Interviewer: The target is the head decoration protein from an unclassified Anaerocolumna, possibly just one domain of it: MAEVLFHKESEFTPDSLIVSTKIGLITKGAKLAPKQGILKRGSLIGKAADSLYYLTGTKVSDVPTGVTGVLTDDTDTGEATATDPVVTTQYITGDFNRDALYVHETVNLEDYEDELRKLGIFMQNTIN

The starting minibinder is: SNIVTRVEFKVAGGRRYAFVYATDENTGVEFVYIFGIEDSMTDQDIRNRIEEAKVLLIRLIREDQ

In silico complex, binder last:
């Protein structure tokens, strides 16, 4: 089921990712590199040395990609044959459910908490 | 610099939200500030929050240059 985001006119839908809008949410554009498959809404992404965005932790020229924001939409960057970057958006601040955030399988989400906080991105626990 | 702003109000899941846009017409760069409108906020509270958002977004656009 695709998520809808209102920052593109009619696509915003509050869901399990966004905990609160009291501190405000800010979005900025992001140009995702191809060949990363479908990246889920809530993926941490960052800008690599090639000026393209990758799932946080993805190695680009042997350097794990850092974090700049939270992907706003499920985004299909294509498979191994894709050549074209995909333009999307990222939340650059906000208050998010940590159970809905994703990183590359080779890194741990918890290791980014202090860096995220410095960016104005806050990971919250949901009550279960 | 030619930065334009606009405001939209949207309802989702029974809640009201303000969407404040700032766009540099020369470059096409756009930032959006989204906040939830609480029942406790007066109309003046909402207007103040929107104006603060505009100032912030204009700064972000200029820093993005």
């Amino acid at each position: 089921m695709a998520e809808v985001l209102f920052h593109k006119e009619s696509e915003f839908t509050p869901d399990s990712l966004i905990v609160s809008t009291k501190i405000g949410l800010i979005t900025k554009g992001a140009k995702l590199a191809p060949k990363q498959g479908i990246l889920k809404r809530g993926s941490l992404i960052g800008k690599a040395a090639d000026s393209l965005y990758y799932l946080t932790g993805t190695k680009v020229s042997d350097v794990p990609t850092g974090v700049t924001g939270v992907l706003t939409d499920d985004t299909d960057t294509g498979e191994a044959t894709a050549t074209d970057p995909v333009v999307t958006t990222q939340y650059i601040t906000g208050d998010f459910n940590r159970d809905a955030l994703y990183v590359h399988e080779t890194v741990n989400l918890e290791d980014y908490e202090d860096e995220l906080r410095k960016l104005g991105i806050f990971m919250q626990n949901t009550i279960n | 610099s030619n930065i334009v702003t606009r405001v939209e109000f949207k309802v989702a899941g029974g809640r009201r939200y303000a969407f404040v846009y700032a766009t540099d017409e020369n470059t096409g760069v756009e930032f959006v500030y989204i906040f939830g409108i609480e029942d406790s906020m007066t109309d003046q509270d909402i207007r103040n929050r929107i104006e603060e958002a505009k100032v912030l977004l204009i700064r972000l656009i200029r820093e993005d240059q």

Designer: All structures and binding outcomes here are computational estimates, and none has been measured.

Interviewer: What does Tyr33Trp do? The binder's Tyr33, on its third strand, rests against target Gly24 and Ile26 and hydrogen-bonds to the backbone of target Ile23.

Designer: The variant ranks far worse than the starting design, and no reliable binding arrangement emerges. Tryptophan is bulkier and lacks the hydroxyl, so it may suit this stretch of target less well.

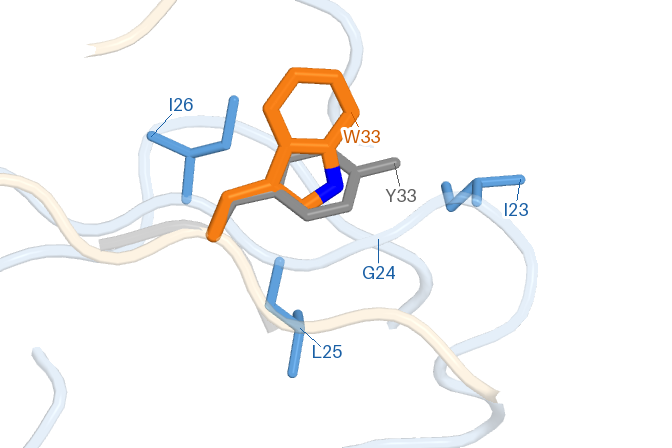
Tyr33Trp near target Ile23 to Ile26, with the old side chain gray, the new one orange and target residues blue. Only one of the repeated predictions is pictured each time, with dashes for its possible hydrogen bonds; the description keeps to bonds found in a majority of the models.

Interviewer: And Tyr33Gly with Phe35His and Glu38Gln? Binder Phe35 grazes target Thr21 and Gly24, while the loop residue Glu38 brushes target Lys22.

Designer: It is much less likely to bind, by the model, which cannot place it with confidence. Glycine removes the ring's packing and tends to loosen strands, though the other substitutions may contribute.

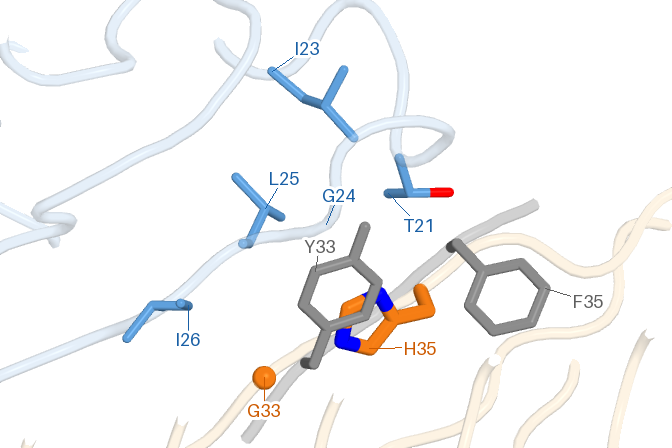
Tyr33Gly and Phe35His beside target Thr21 and Ile23 to Ile26.

Interviewer: What about Glu8Arg, at a first-strand position with no lasting target contact?

Designer: It ranks better and becomes the best design so far. Arg8 makes no lasting contact either, so any benefit is probably indirect, perhaps through overall charge or the binder's own sheet.

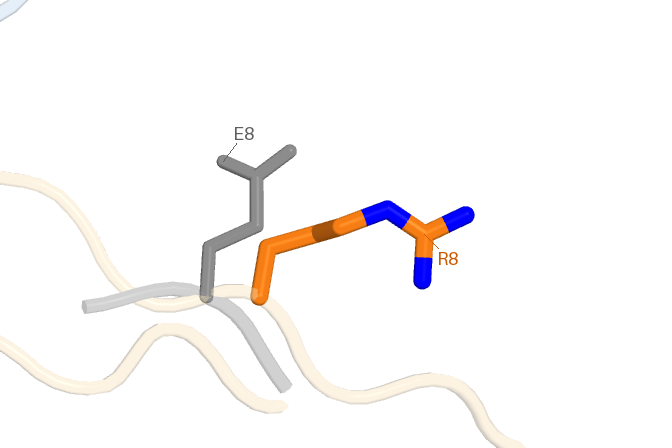
Glu8Arg, with no target residue close enough to draw.

Interviewer: Take Ile34Val, Arg49Lys and Asp64Tyr together. Binder Ile34 touches target Phe12 and pairs backbones with Leu25. On the helix, Arg49 hydrogen-bonds to target Lys22's backbone, and Asp64 forms a salt bridge with target Lys28.

Designer: This is expected to be a far weaker binder, with no dependable placement. Valine is shorter, lysine offers fewer hydrogen-bonding options and tyrosine lacks the negative charge. Any of these could matter.

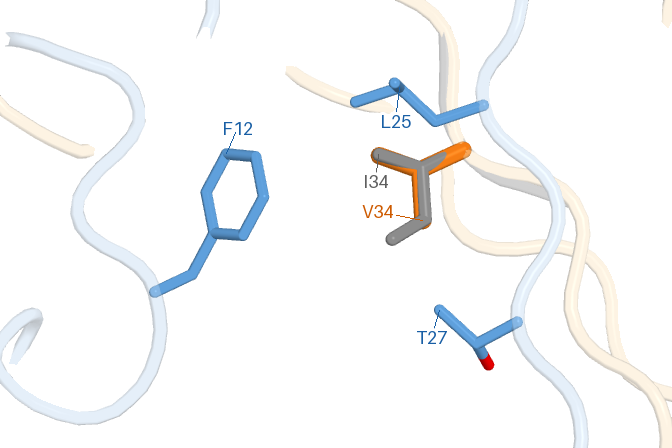
Ile34Val, laid onto the earlier pose, near target Phe12, Leu25 and Thr27.

Interviewer: How about Asp64Glu alone, at that salt bridge to target Lys28?

Designer: It ranks about the same, so Asp64 stays. Glutamate makes the same bridge, suggesting that either acid can reach the flexible lysine.

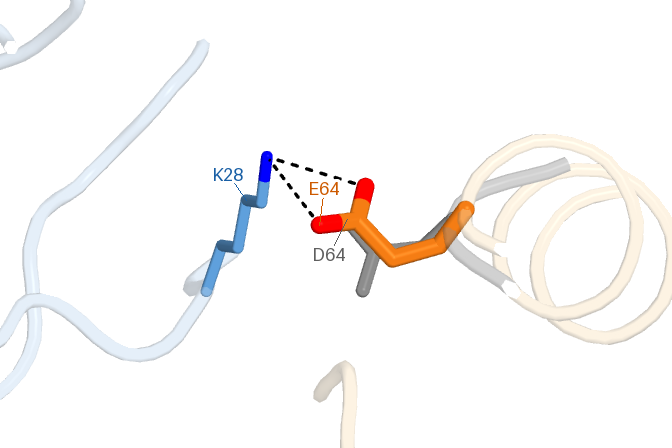
Asp64Glu opposite target Lys28.

Interviewer: What happens with Ala18Val, Phe35Tyr and Gly36Tyr? Binder Ala18 has no steady target contact, Phe35 has only those glancing ones, and Gly36 pairs its backbone with target Thr21.

Designer: The variant is superior by the score, and all three carry forward. The binder shifts, and Tyr36 lies against target Ser20 and Thr21 while hydrogen-bonding to Thr21's backbone. Val18 stays clear and Tyr35 only skims Thr21. Binder Ile34 gains packing on target Leu25, and Arg49 bonds to Thr21's backbone, although Tyr17 leaves Thr21. Covering the target's loop with a ring plausibly helps, but Gly36Tyr is not isolated.

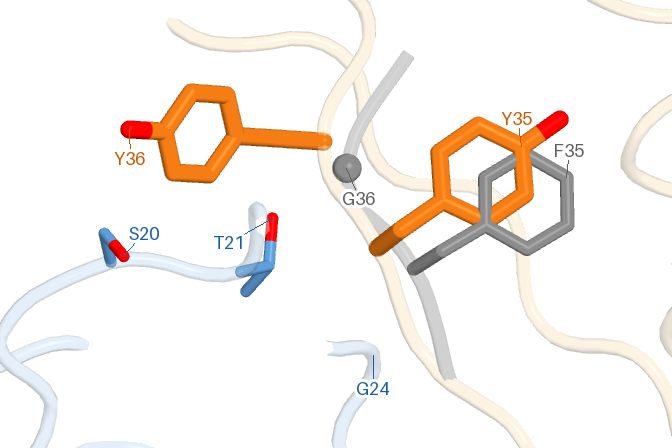
Gly36Tyr and Phe35Tyr near target Ser20, Thr21 and Gly24.

Interviewer: And Ile34Leu? That isoleucine now meets target Leu25 through both backbone and side chain.

Designer: It ranks worse than the best design so far. Leucine keeps both interactions, so the contacts don't explain the drop. Isoleucine's branching near the backbone generally suits strands better, which may count here.

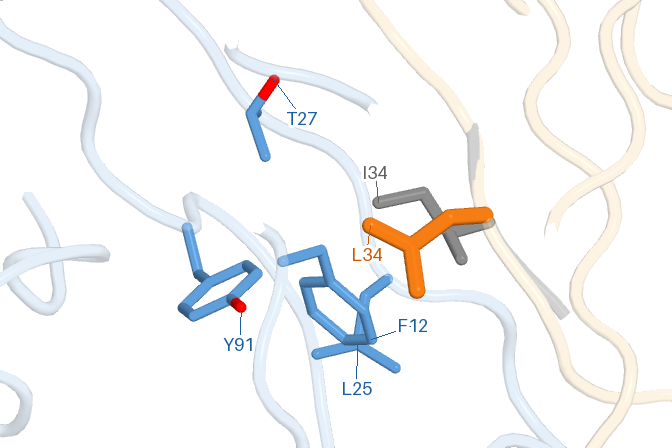
Ile34Leu among target Phe12, Leu25, Thr27 and Tyr91.

Interviewer: Suppose Asp64Glu comes with Ala22Val and Ile61Val. Of the old binder residues, only Asp64 consistently engages the target, at Lys28.

Designer: That is expected to be a stronger binder, and it becomes the best design so far. Glu64 keeps the bridge, neither valine makes steady contact, and binder Leu57 now settles against target Ile26. Since Asp64Glu alone was neutral earlier, the valines may help by adjusting how the helix sits.

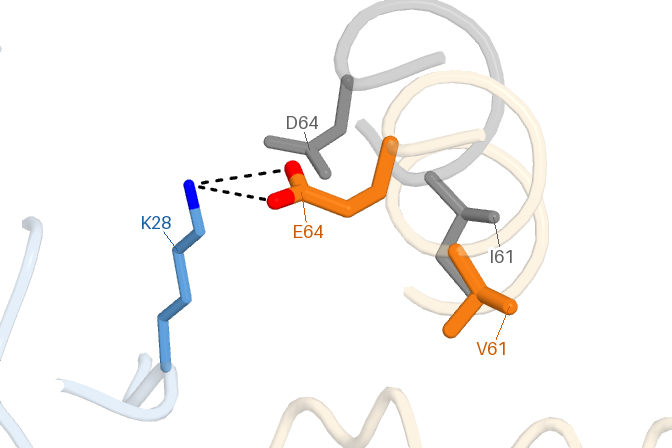
Asp64Glu and Ile61Val, with target Lys28.

Interviewer: What of Ala12Glu, Asn26Lys and Tyr36Gly? Binder Ala12 nestles against target Phe12, Asn26 sits in a loop without stable target contact, and Tyr36 covers target Ser20 and Thr21.

Designer: By the score, it is greatly inferior. Glu12 only grazes target Phe12 and Pro14, Lys26 stays clear, and Gly36 keeps just backbone pairing with Thr21. Binder Tyr17 regains Thr21, but Ile34 loses its Leu25 packing, Arg49 its Thr21 bond, and Glu38 a salt bridge to target Lys22. Both removing the ring and putting charge beside a hydrophobic residue could hurt.

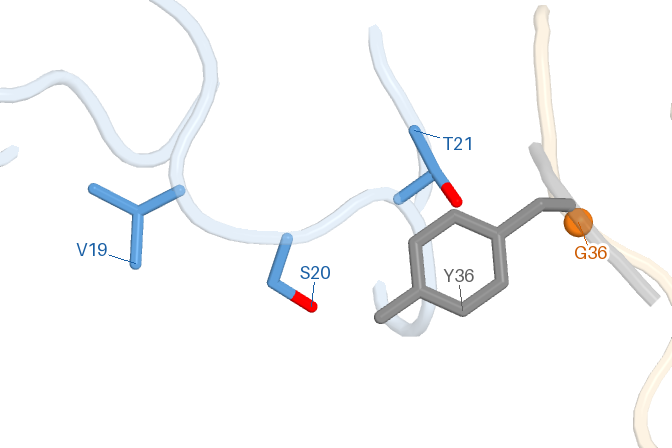
Tyr36Gly beside target Val19, Ser20 and Thr21.

Interviewer: Consider Val4Ile, Phe19Ile and Thr23Gln, all at binder strand positions currently without steady target contact.

Designer: It ranks much worse. The new residues make none either, yet the binder moves: its Ala12 leaves target Phe12, Tyr36 leaves Ser20, and Glu38 loses Lys22. These positions may shape the sheet that presents the contacting residues.

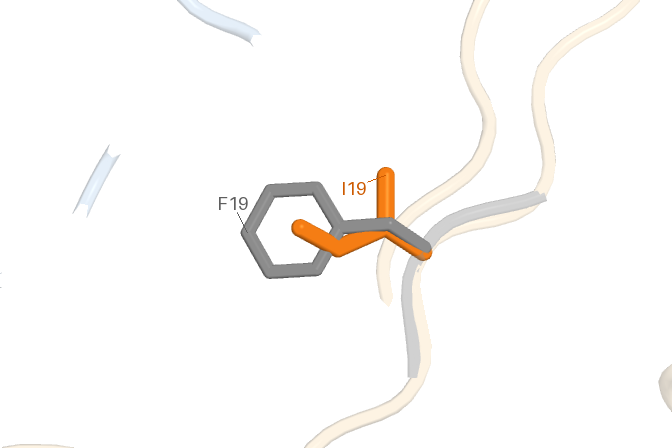
Phe19Ile, with the old binder laid onto the new pose and no target residue close enough to draw.

Interviewer: And Phe31Ala, Val32Gly and Tyr35Lys? Binder Phe31 leans on target Lys28 and Ile92, Val32 pairs backbones with target Thr27, and Tyr35 skims Thr21.

Designer: By the model, binding is far less likely, and the placement is uncertain. Alanine gives up a broad hydrophobic surface, while glycine may make the pairing strand too flexible. Lysine's share cannot be separated out.

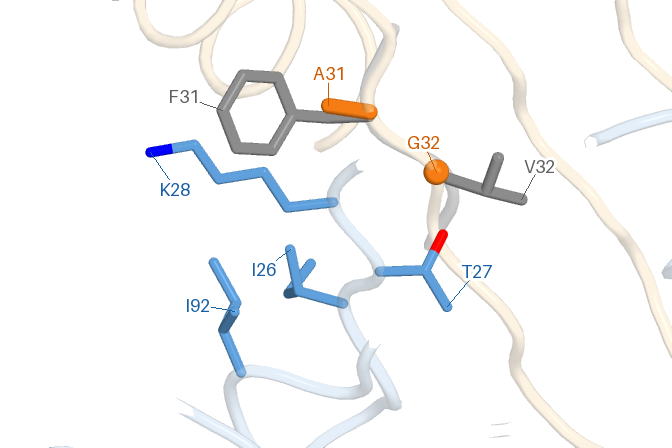
Val32Gly and Phe31Ala near target Ile26, Thr27, Lys28 and Ile92.

Interviewer: What about Tyr21His, Phe31Leu and Arg49Ser? Binder Tyr21 has no persistent target contact, Phe31 touches target Lys28 and Ile92, and Arg49 bonds to the backbone of target Thr21 and Lys22.

Designer: The variant is far inferior by the score, with no convincing complex. Serine is probably too short to reach that backbone, and leucine lacks the flat ring, but neither is tested alone.

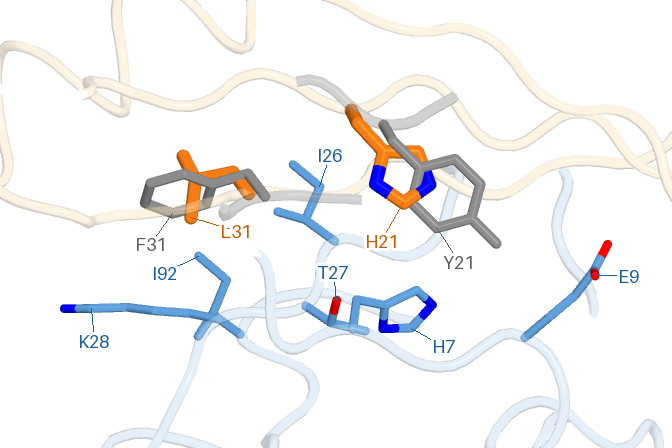
Phe31Leu and Tyr21His near target His7, Glu9, Lys28 and Ile92.

Interviewer: How does Arg49Asp fare by itself, at that same contact with target Thr21 and Lys22?

Designer: It is expected to be a much weaker binder, again without a trustworthy placement. Arginine can donate hydrogen bonds to backbone carbonyls from a distance, whereas aspartate is short, negative and an acceptor. That suggests the earlier Arg49 replacements also contributed to their variants' losses.

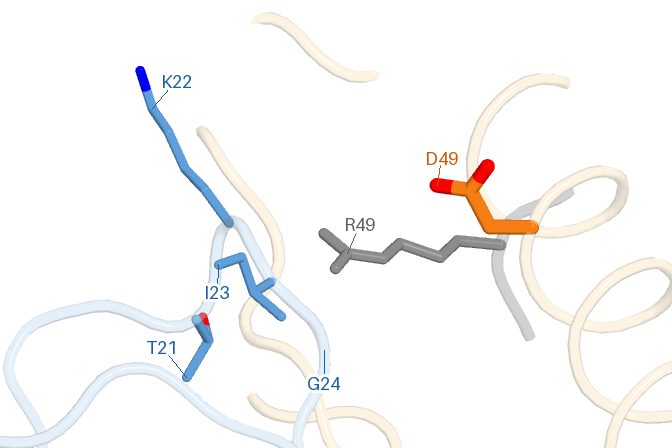
Arg49Asp facing target Thr21 to Gly24.

Interviewer: Take Lys10Arg, Tyr35His and Tyr36Thr. Binder Lys10 brushes target Glu9, Tyr35 skims target Thr21, and Tyr36 covers Ser20 and Thr21.

Designer: It ranks far worse, despite new contacts. Arg10 forms a salt bridge with target Glu9, His35 bonds to Lys22's backbone and touches Gly24, and Thr36 hydrogen-bonds to Thr21. But the binder shifts, losing Ile34's packing on Leu25 and Arg49's bond to Thr21. Those also disappeared in the Tyr36Gly variant, hinting that the ring supports them.

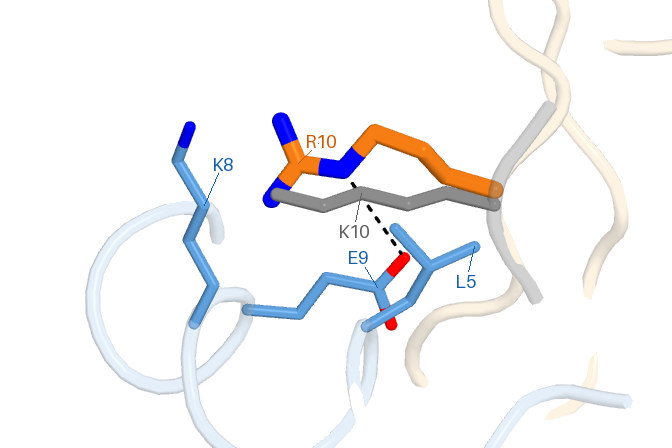
Lys10Arg near target Leu5, Lys8 and Glu9, with the old binder laid onto the new pose.

Interviewer: And Arg6Phe, Arg8Ala and Lys10Met? Neither binder arginine holds a target contact, and Lys10 just brushes target Glu9.

Designer: This one is much less likely to bind, by the model. Met10 touches target Lys8 while Phe6 and Ala8 stay clear, and the repositioned binder loses Glu38's bridge to target Lys22. Stripping positive charge from this strand may be responsible, which would fit the gain from Glu8Arg.

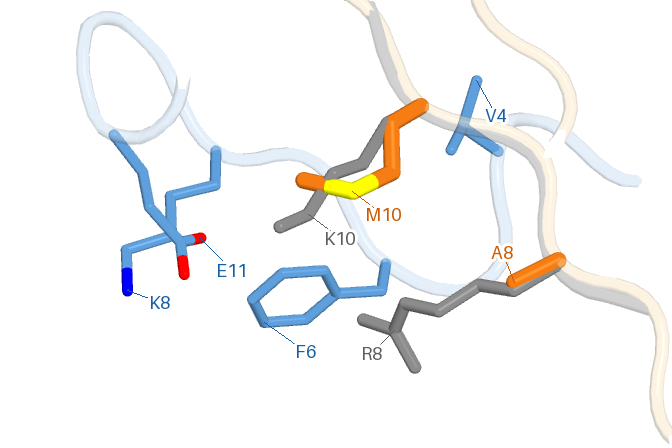
Lys10Met and Arg8Ala near target Val4, Phe6, Lys8 and Glu11, with the old binder laid onto the new pose.

Interviewer: What about Arg6Tyr, Glu25Arg and Arg49Ala? Of these binder residues, only Arg49 steadily engages the target, along the Thr21 and Lys22 backbone.

Designer: It is greatly inferior by the score and finds no reliable position. Alanine cannot supply arginine's hydrogen bonds, the likeliest cause given Arg49Asp.

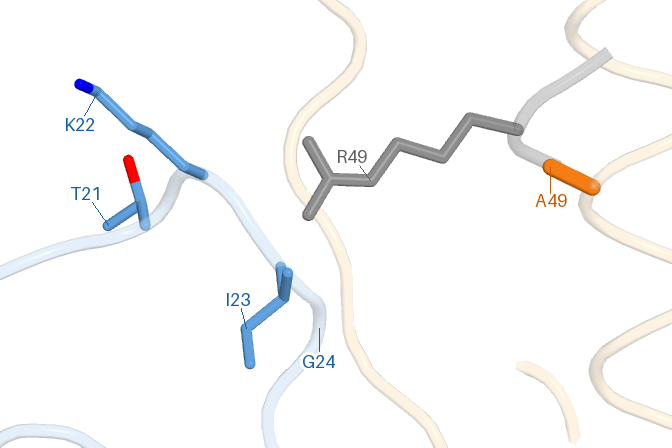
Arg49Ala facing target Thr21 to Gly24.

Interviewer: Suppose Tyr33Trp comes with Val32Ala and Tyr35Phe. Binder Tyr33 rests on target Gly24 and Ile26, Val32 pairs with Thr27, and Tyr35 skims Thr21.

Designer: A far weaker binder is expected. Each replacement keeps those contacts, so tryptophan can fit. However, the binder shifts, separating its Ala12 from target Phe12, Tyr36 from Ser20, and Glu38 from Lys22. The larger ring, or alanine's lower strand preference, may disturb the alignment.

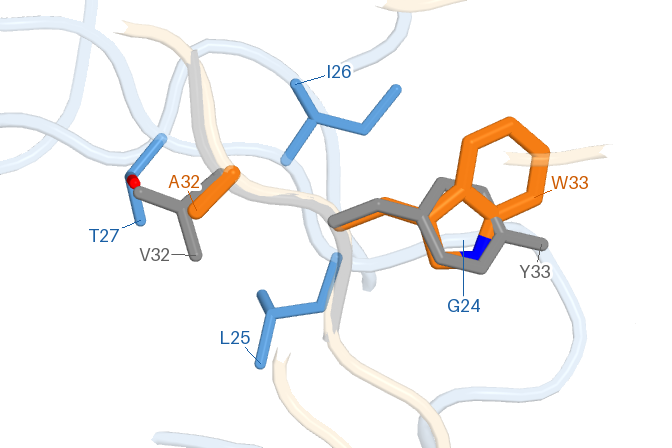
Tyr33Trp and Val32Ala near target Gly24 to Thr27, with the old binder laid onto the new pose.

Interviewer: And Arg8Lys, Phe31Tyr and Tyr35Gln? Binder Arg8 has no lasting target contact, Phe31 leans on target Lys28 and Ile92, and Tyr35 skims Thr21.

Designer: It ranks much worse. Lys8 stays clear, Tyr31 keeps the packing, and Gln35 lightly touches target Thr21 through Gly24. With the binder displaced, its Tyr33 loses target Ile26, Ile34 its Leu25 packing, and Tyr36 loses Ser20. That probably explains the drop, though no single substitution can be blamed.

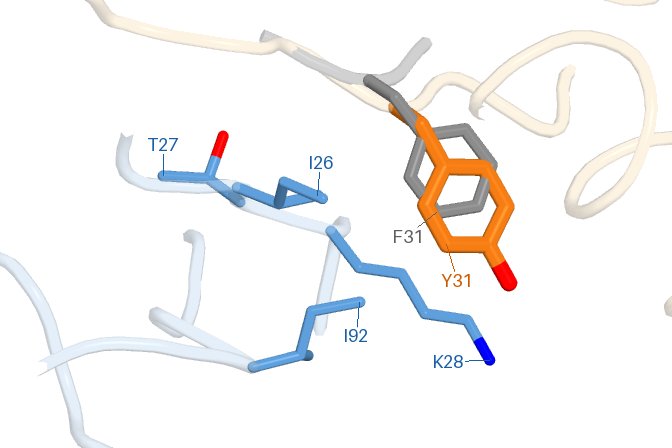
Phe31Tyr near target Ile26, Thr27, Lys28 and Ile92.

Interviewer: Which design is best overall?

Designer: The one carrying Glu8Arg, Ala18Val, Ala22Val, Phe35Tyr, Gly36Tyr, Ile61Val and Asp64Glu. It ranks far better than the start, with a confidently predicted interface. Its sequence is: SNIVTRVRFKVAGGRRYVFVYVTDENTGVEFVYIYYIEDSMTDQDIRNRIEEAKVLLIRLVREEQ

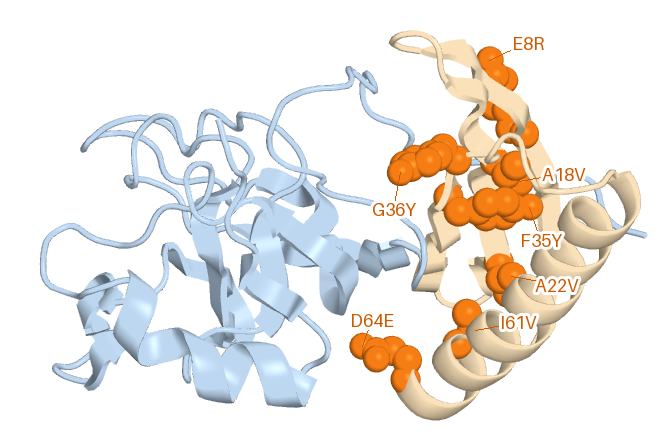
The final complex, with the target pale blue, the binder pale orange and side chains that differ from the start as orange spheres.

Interviewer: What does this target want from a binder?

Designer: The predictions favor pairing strand to strand, with binder Val32 and Ile34 bonded to the backbone of target Thr27 and Leu25. Around them they favor hydrophobic cover: Phe31 on target Lys28 and Ile92, Tyr33 on Gly24 and Ile26, helix leucines 56, 57 and 60 on Ile26, and Ala12 and Tyr17 on Phe12.

At the target's loop, they favor an aromatic Tyr36 over Ser20 and Thr21, a long hydrogen-bond donor, Arg49, reaching the Thr21 and Lys22 backbone, and acidic Glu38 beside Lys22. Either acid at binder position 64 serves target Lys28, and Arg8 appears to help indirectly.

They argue against replacing binder Arg49, swapping Tyr33 for tryptophan or Ile34 for leucine, and, on less direct evidence, shrinking the third strand's side chains or trading its packing for scattered polar contacts.